This site on a NUDIX hydrolase asks a nanobody to handle mixed chemistry. Its strands and loops set aliphatic and aromatic side chains, which favor burial, beside charged and amide groups, which need water or a polar partner.

Target sequence: MARYPQILSVHLFLLRDDEILLQLRKNTGYRDGCWSVIAGHVEAKESATNAMMREAKEESGILLDSKDLVLVHVMHRFENQERVDFFFKANKWKGEPVIMEPNKAGALEWVRLSELPYNVVPYVKQAIELGLKKGQIYSEYGWT

Starting nanobody: EVQLVESGGGLVQAGGSLRLSCVASGITVSGASLAWYRQPPGNERDWVATILPRQIVYADSVKGRFTVSRDNAKNTLYLQMNSLEPEDTATYYCWDDRRGIWGQGTLVTVSS

Backbone model:
Amino acid sequence: MARYPQILSVHLFLLRDDEILLQLRKNTGYRDGCWSVIAGHVEAKESATNAMMREAKEESGILLDSKDLVLVHVMHRFENQERVDFFFKANKWKGEPVIMEPNKAGALEWVRLSELPYNVVPYVKQAIELGLKKGQIYSEYGWT
Amino acid sequence: EVQLVESGGGLVQAGGSLRLSCVASGITVSGASLAWYRQPPGNERDWVATILPRQIVYADSVKGRFTVSRDNAKNTLYLQMNSLEPEDTATYYCWDDRRGIWGQGTLVTVSS
């Protein structure tokens, strides 16, 4: 008997001093016009770390080294489907982030963690506050 | 304190044009991050465009038909809507991205 599947996604908190890189969503059908982070699904036969490195390169052109990725939060999320979201941080990388997928992202902005825009995607905002800022390992979103 | 006031809505025939205004106070539009949203009758608010200091990002549904501009002397953000279709019928809102402040909205009705 097959078990109920979960969608695995990876999210990058790219950090520079007191700033985080945010990405304006467009044309995705989900929270378009809101700010999120570099993120994507884990593919078949791919580890979460490898997915994070791949998505960073695909979406922004930067190169991450696996030793520089730190898992800071895991979220069990229900939004239309059941999801497990991994949140990594990195403060070392090669290259300058630019939009590589202009159909899905409209802008990249470095934003102070103390001055996040009001319309950061809500589950991403929760992970920044609980995971990155408060050091909580785990949270849930959307189950009630 | 920040206020955003939309105006310029009304009834227009399909294929027509209309220009909306968002007059701001308490902020300067030239350096602000603002947005246009719209709420069709009986539906959720939909994103239309985001205005950043150095670029404007449009939803694909309006790209090529709608144009955002600023008049810094009047502290006003404009939405020029061309080639209007009945699906563009909605209440249009100006939004301050940074402070989470909405204007009161202005109704646009596009008749076929």

All structures and binding effects described here are computed, and none is measured. Numbering runs sequentially along each chain, without an antibody scheme, and every replacement is in the binder.

At the start, framework Trp47 rests against target Lys26, Asp32 and Gly33, and framework Asp60 hydrogen-bonds to target Asn27. In CDR2, Thr50, Leu52 and Val57 cover target Leu24, Trp35 and Gly106. In CDR3, Trp95, Asp97 and Arg98 engage the target loop from Glu115 to Asn119. This design is the first incumbent, the best so far, on which each variant is built and against which it is judged.

## Variant 1: positions 58 and 98

Changing tyrosine 58 to asparagine and arginine 98 to glycine gives a variant that underperforms the incumbent in silico. Position 58 only grazes target Lys26 either way, while Gly98 gives up the salt bridge to target Glu115 and merely brushes target Tyr118. Losing that side chain is a plausible cause, though the two replacements cannot be separated.

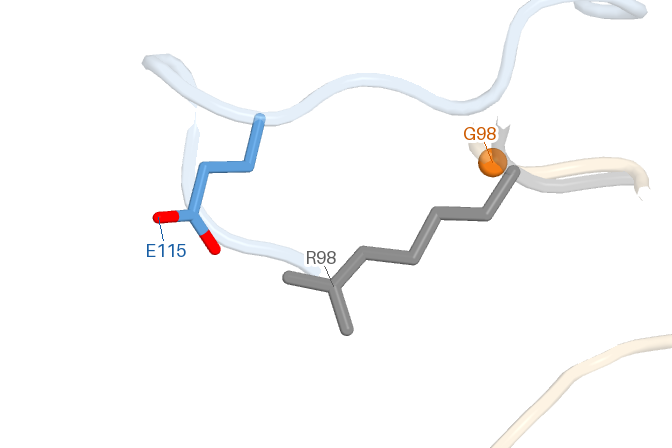
Arginine 98 to glycine near target Glu115, with the old side chain gray, the new residue orange and the target blue. Here and below, any dashes link polar atoms that lie close in one sampled model; the text counts only contacts that most of the models share.

## Variant 2: positions 57 and 97

With valine 57 to phenylalanine and aspartate 97 to glutamate, the design scores far below the incumbent. No reliable pose emerges. Val57 lies against target Leu24 and Gly106, while Asp97 hydrogen-bonds to target Trp35 and Asn119 and pairs backbones with target Tyr118. A bulky ring or a longer acid could upset either fit.

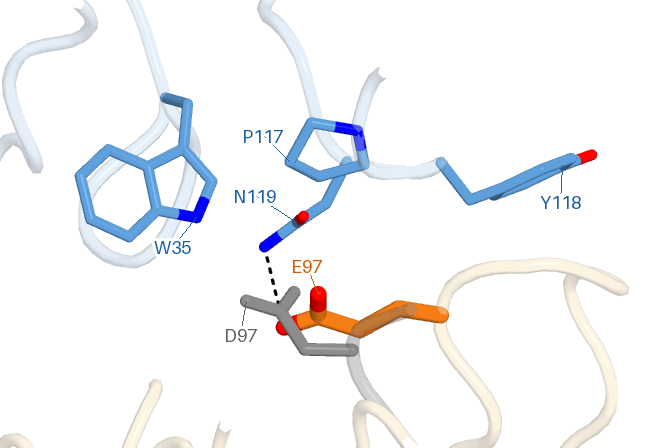
Aspartate 97 to glutamate beside target Trp35, Pro117, Tyr118 and Asn119.

## Variant 3: position 50

Threonine 50 to asparagine makes binding less likely, by the model. Both residues touch target Leu24, so the contacts do not explain the drop. An amide may suit that nonpolar neighbor less than threonine's methyl group does.

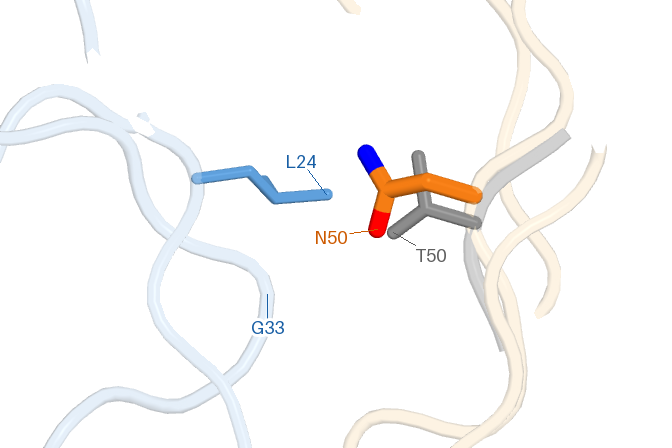
Threonine 50 to asparagine near target Leu24 and Gly33.

## Variant 4: positions 98 and 100

Arginine 98 to proline with glycine 100 to alanine underperforms heavily in silico. The model cannot place the binder with confidence. Proline cannot keep the salt bridge to target Glu115, and both replacements restrict the backbone, so CDR3 may lose a shape it needs.

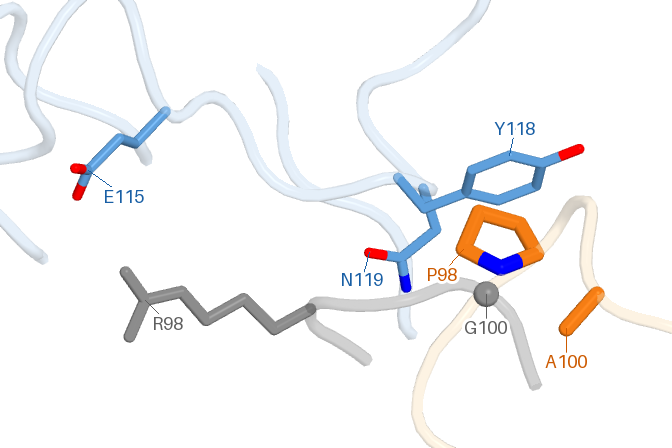
Arginine 98 to proline and glycine 100 to alanine, laid onto the earlier pose by target Glu115, Tyr118 and Asn119.

## Variant 5: positions 97 and 98

Aspartate 97 to tyrosine with arginine 98 to asparagine outperforms in silico and becomes the incumbent. Tyr97 keeps the backbone pairing with target Tyr118 but trades side-chain hydrogen bonds for packing against target Trp35, Pro117 and Asn119. Asn98 leaves target Glu115 for Pro117, and binder Trp95 now reaches target Asn119. Covering the tryptophan and proline rings seems worth more than the lost polar bonds, although the gain belongs to the pair.

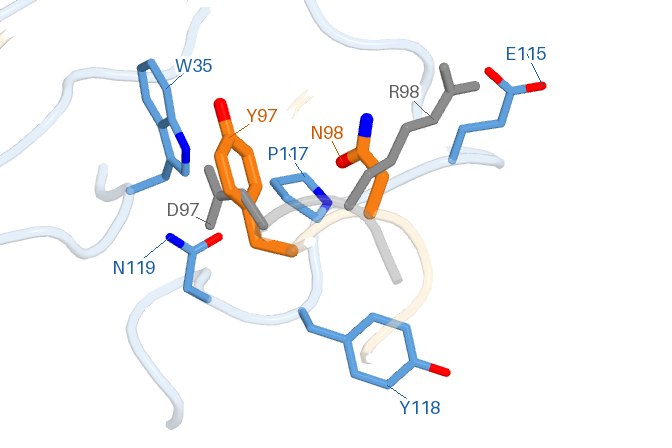
Aspartate 97 to tyrosine and arginine 98 to asparagine among target Trp35, Glu115, Pro117, Tyr118 and Asn119.

## Variant 6: positions 97 and 100

Tyrosine 97 to asparagine plus glycine 100 to tyrosine leaves the design far less likely to bind, by the model. Its pose is uncertain. Asparagine offers less cover for target Trp35 and Pro117, and a ring now stands where glycine only skimmed target Tyr118. Either could be responsible.

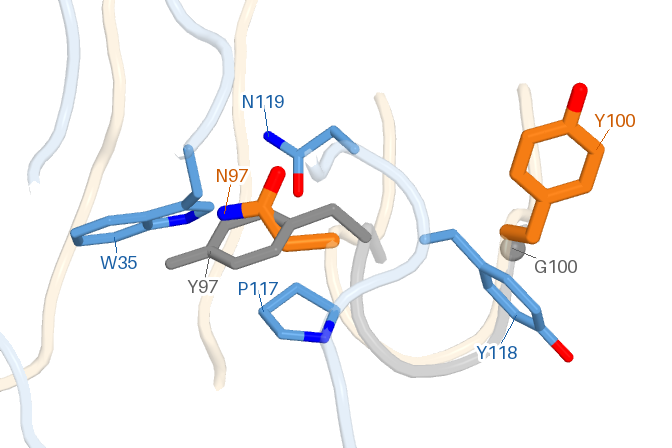
Tyrosine 97 to asparagine and glycine 100 to tyrosine near target Trp35, Pro117, Tyr118 and Asn119.

## Variant 7: position 98

Asparagine 98 to tyrosine scores far above the incumbent and is carried forward. The ring keeps the contact with target Pro117 and extends it to Leu116, probably burying nonpolar surface that the short amide misses. Elsewhere, binder Asp60 gains a salt bridge to target Lys26.

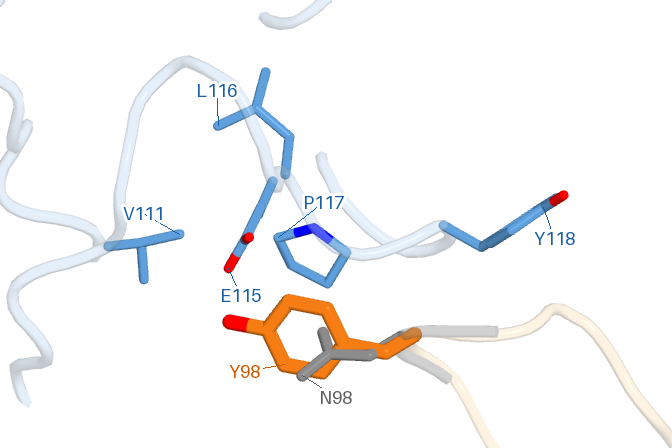
Asparagine 98 to tyrosine by target Val111, Glu115, Leu116, Pro117 and Tyr118.

## Variant 8: positions 52 and 57

Together, leucine 52 to lysine and valine 57 to tyrosine underperform by a wide margin in silico. The complex has no dependable pose. Lysine puts a charge where leucine lies against target Trp35, and tyrosine may crowd the space by target Leu24 and Gly106. Their separate effects are unknown.

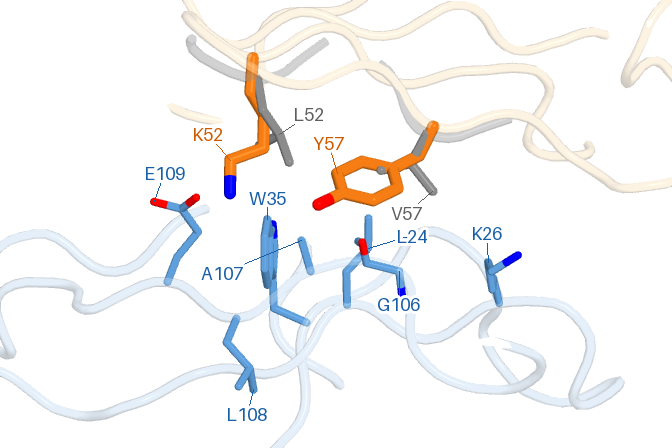
Valine 57 to tyrosine and leucine 52 to lysine, overlaid on the earlier pose near target Leu24, Trp35, Gly106 and Glu109.

## Variant 9: position 52

Leucine 52 to phenylalanine scores far below the incumbent. Again the binder cannot be placed reliably. Both side chains are hydrophobic, which suggests that size or shape also matters next to target Trp35.

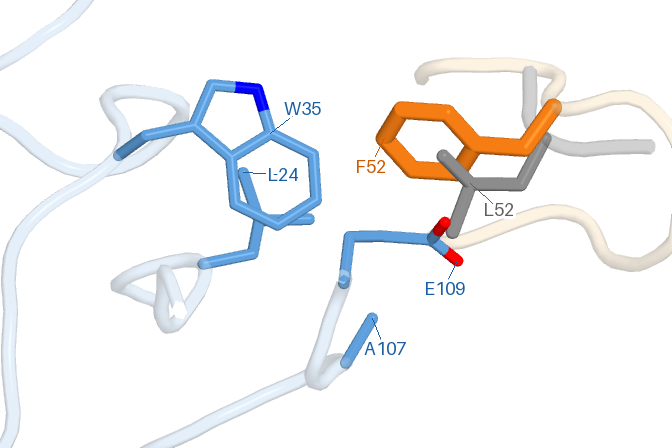
Leucine 52 to phenylalanine, overlaid on the earlier pose by target Leu24, Trp35, Ala107 and Glu109.

## Variant 10: position 99

After arginine 99 to proline, binding is much less likely, by the model. No convincing pose remains, although the arginine hardly meets target Tyr118. Proline removes a backbone NH and constrains the chain, so it may distort the neighboring CDR3 residues.

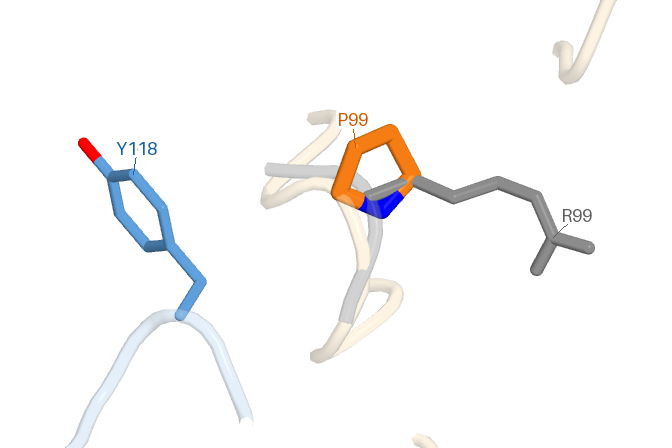
Arginine 99 to proline near target Tyr118.

## Variant 11: position 100

Glycine 100 to lysine strongly underperforms in silico. Lysine settles against target Tyr118, but binder Trp95 loses its contact with that ring, and the salt bridge from binder Asp60 to target Lys26 disappears. A side chain here may displace its neighbors or strain a turn that suits glycine.

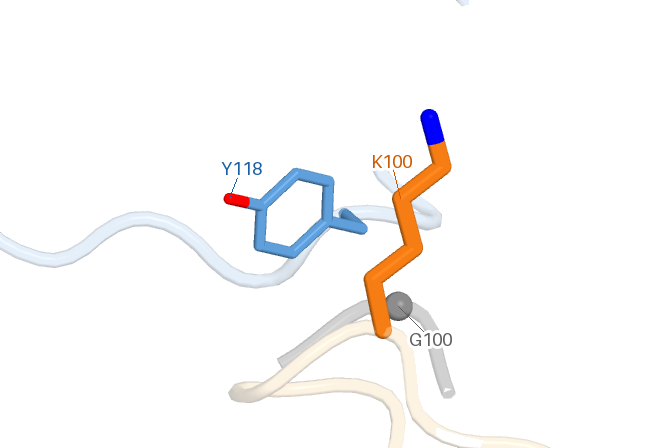
Glycine 100 to lysine beside target Tyr118.

## Variant 12: position 97

Tyrosine 97 to tryptophan scores far below the incumbent. The contacts do not account for this. Trp97 retains tyrosine's partners and adds a backbone bond to target Asn119, while binder Tyr98 gains hydrogen bonds to the backbone of target Glu115 and Tyr118. More contacts need not mean better predicted binding.

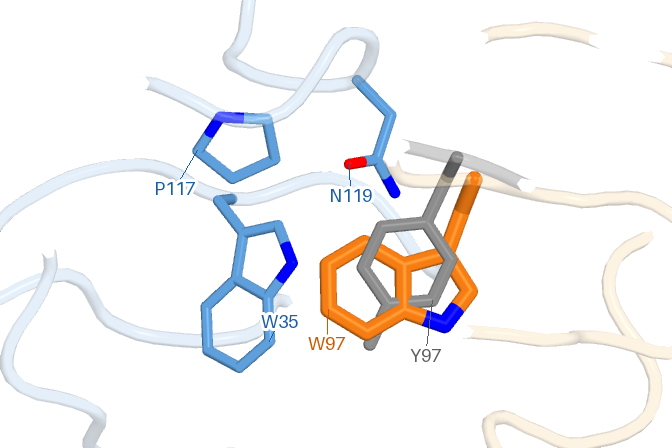
Tyrosine 97 to tryptophan against target Trp35, Pro117 and Asn119.

## Variant 13: positions 52 and 98

Combining leucine 52 to phenylalanine with tyrosine 98 to leucine makes binding far less likely, by the model. Phe52 finds a pose this time, touching target Leu24, Ala107 and Glu109 as well as Trp35, and binder Gln55 bonds to the backbone of target Gly106. Leu98 keeps target Pro117 but loses Leu116. Since Phe52 also does poorly alone, the cost of Leu98 is unclear.

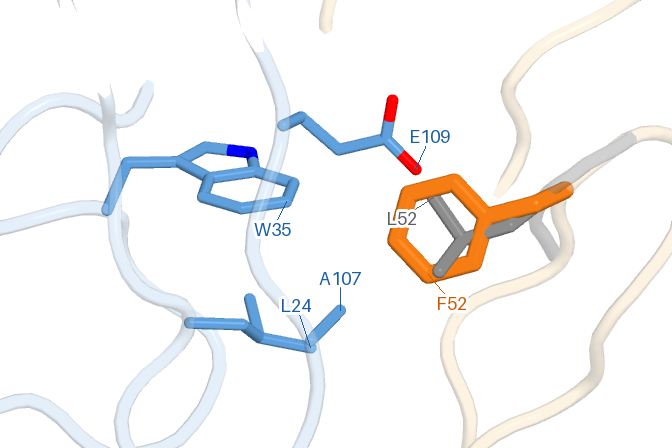
Leucine 52 to phenylalanine among target Leu24, Trp35, Ala107 and Glu109.

## Variant 14: position 95

Tryptophan 95 to leucine scores about level with the incumbent, which stays. Leucine has no lasting target contact, whereas tryptophan rests on target Tyr118 and Asn119, and the salt bridge to target Lys26 also goes. New hydrogen bonds may compensate, from binder Tyr37 to the backbone of target Gly33 and between the backbones of binder Tyr98 and target Tyr118.

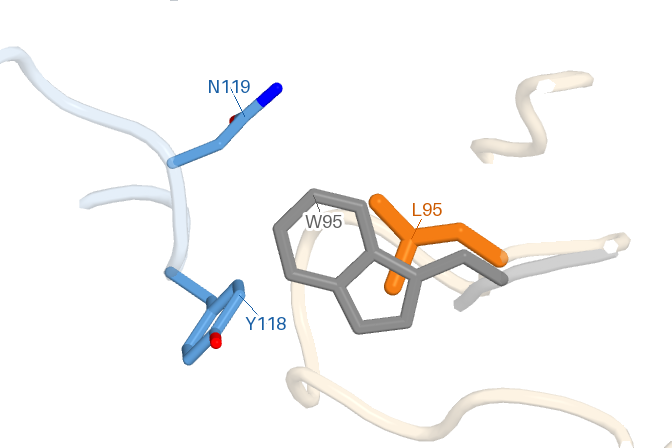
Tryptophan 95 to leucine near target Tyr118 and Asn119.

## Variant 15: positions 95 and 100

The variant carrying tryptophan 95 to phenylalanine and glycine 100 to valine underperforms severely in silico. It yields no trustworthy pose beside target Tyr118. Because position 95 tolerates leucine and every variant lacking Gly100 fares badly, the branched valine is the likelier cause.

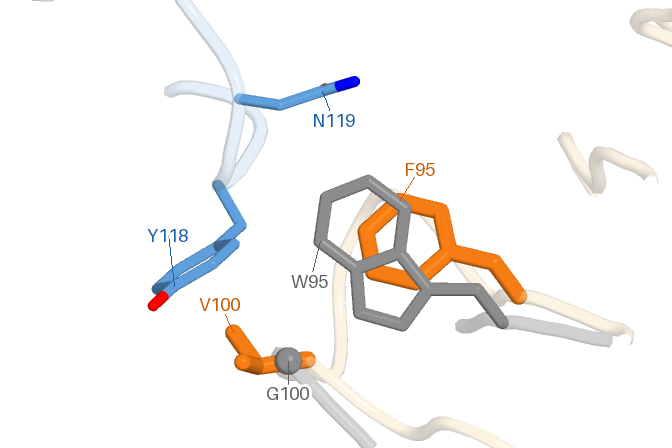
Tryptophan 95 to phenylalanine and glycine 100 to valine by target Tyr118 and Asn119.

## Variant 16: positions 58 and 97

Tyrosine 58 to lysine with tyrosine 97 to methionine scores above the incumbent and replaces it. Lys58, like tyrosine, only grazes target Lys26. Met97 lets go of target Asn119 but keeps the packing on Trp35 and Pro117 and the backbone pairing with Tyr118. Binder Gln55 gains a hydrogen bond to the backbone of target Gly106. Flexible methionine may fit the target's rings more easily, but neither replacement is tested alone.

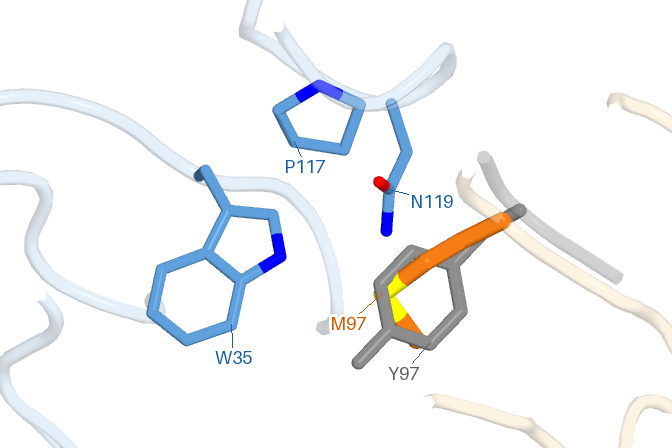
Tyrosine 97 to methionine near target Trp35, Pro117 and Asn119.

## The resulting design

Variant 16 is the best overall: EVQLVESGGGLVQAGGSLRLSCVASGITVSGASLAWYRQPPGNERDWVATILPRQIVKADSVKGRFTVSRDNAKNTLYLQMNSLEPEDTATYYCWDMYRGIWGQGTLVTVSS

It differs from the start by Lys58, Met97 and Tyr98, far outperforms it in silico and has a confidently predicted interface.

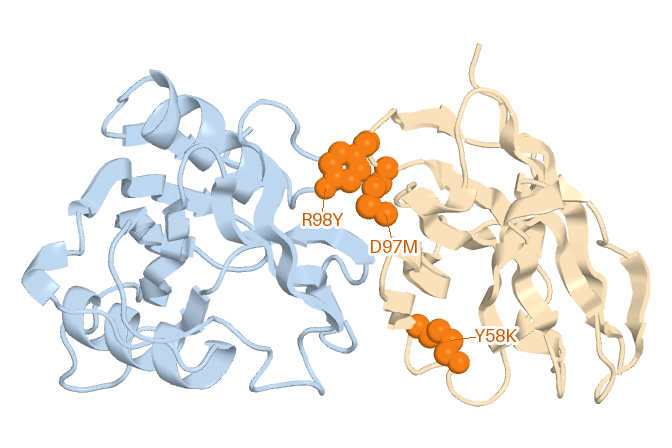
The final complex, with the target pale blue, the binder pale orange and the side chains that differ from the start as orange spheres.

## What the target wants

The predictions favor CDR3 side chains that cover the target's nonpolar surface. Tyrosine at binder position 98 has the clearest support, ending up against target Val111, Glu115, Leu116 and Pro117, and the original salt bridge there is dispensable. Position 97 suits methionine or tyrosine over target Trp35 and Pro117, with its backbone paired to Tyr118. Position 95 accepts tryptophan or leucine.

In CDR2, the model favors keeping compact Thr50, Leu52 and Val57 against target Leu24, Trp35 and Gly106. Binder Trp47 packs on target Lys26, Asp32 and Gly33, while binder Asp60 supplies polar partners for target Lys26 and Asn27. Neither is varied, so their importance rests on contacts alone.

The predictions argue against asparagine at binder position 50, phenylalanine at 52, tryptophan at 97, proline at 99 and replacing Gly100. Aromatics at 57, lysine at 52 and proline at 98 are also suspect, though each is seen only alongside another replacement.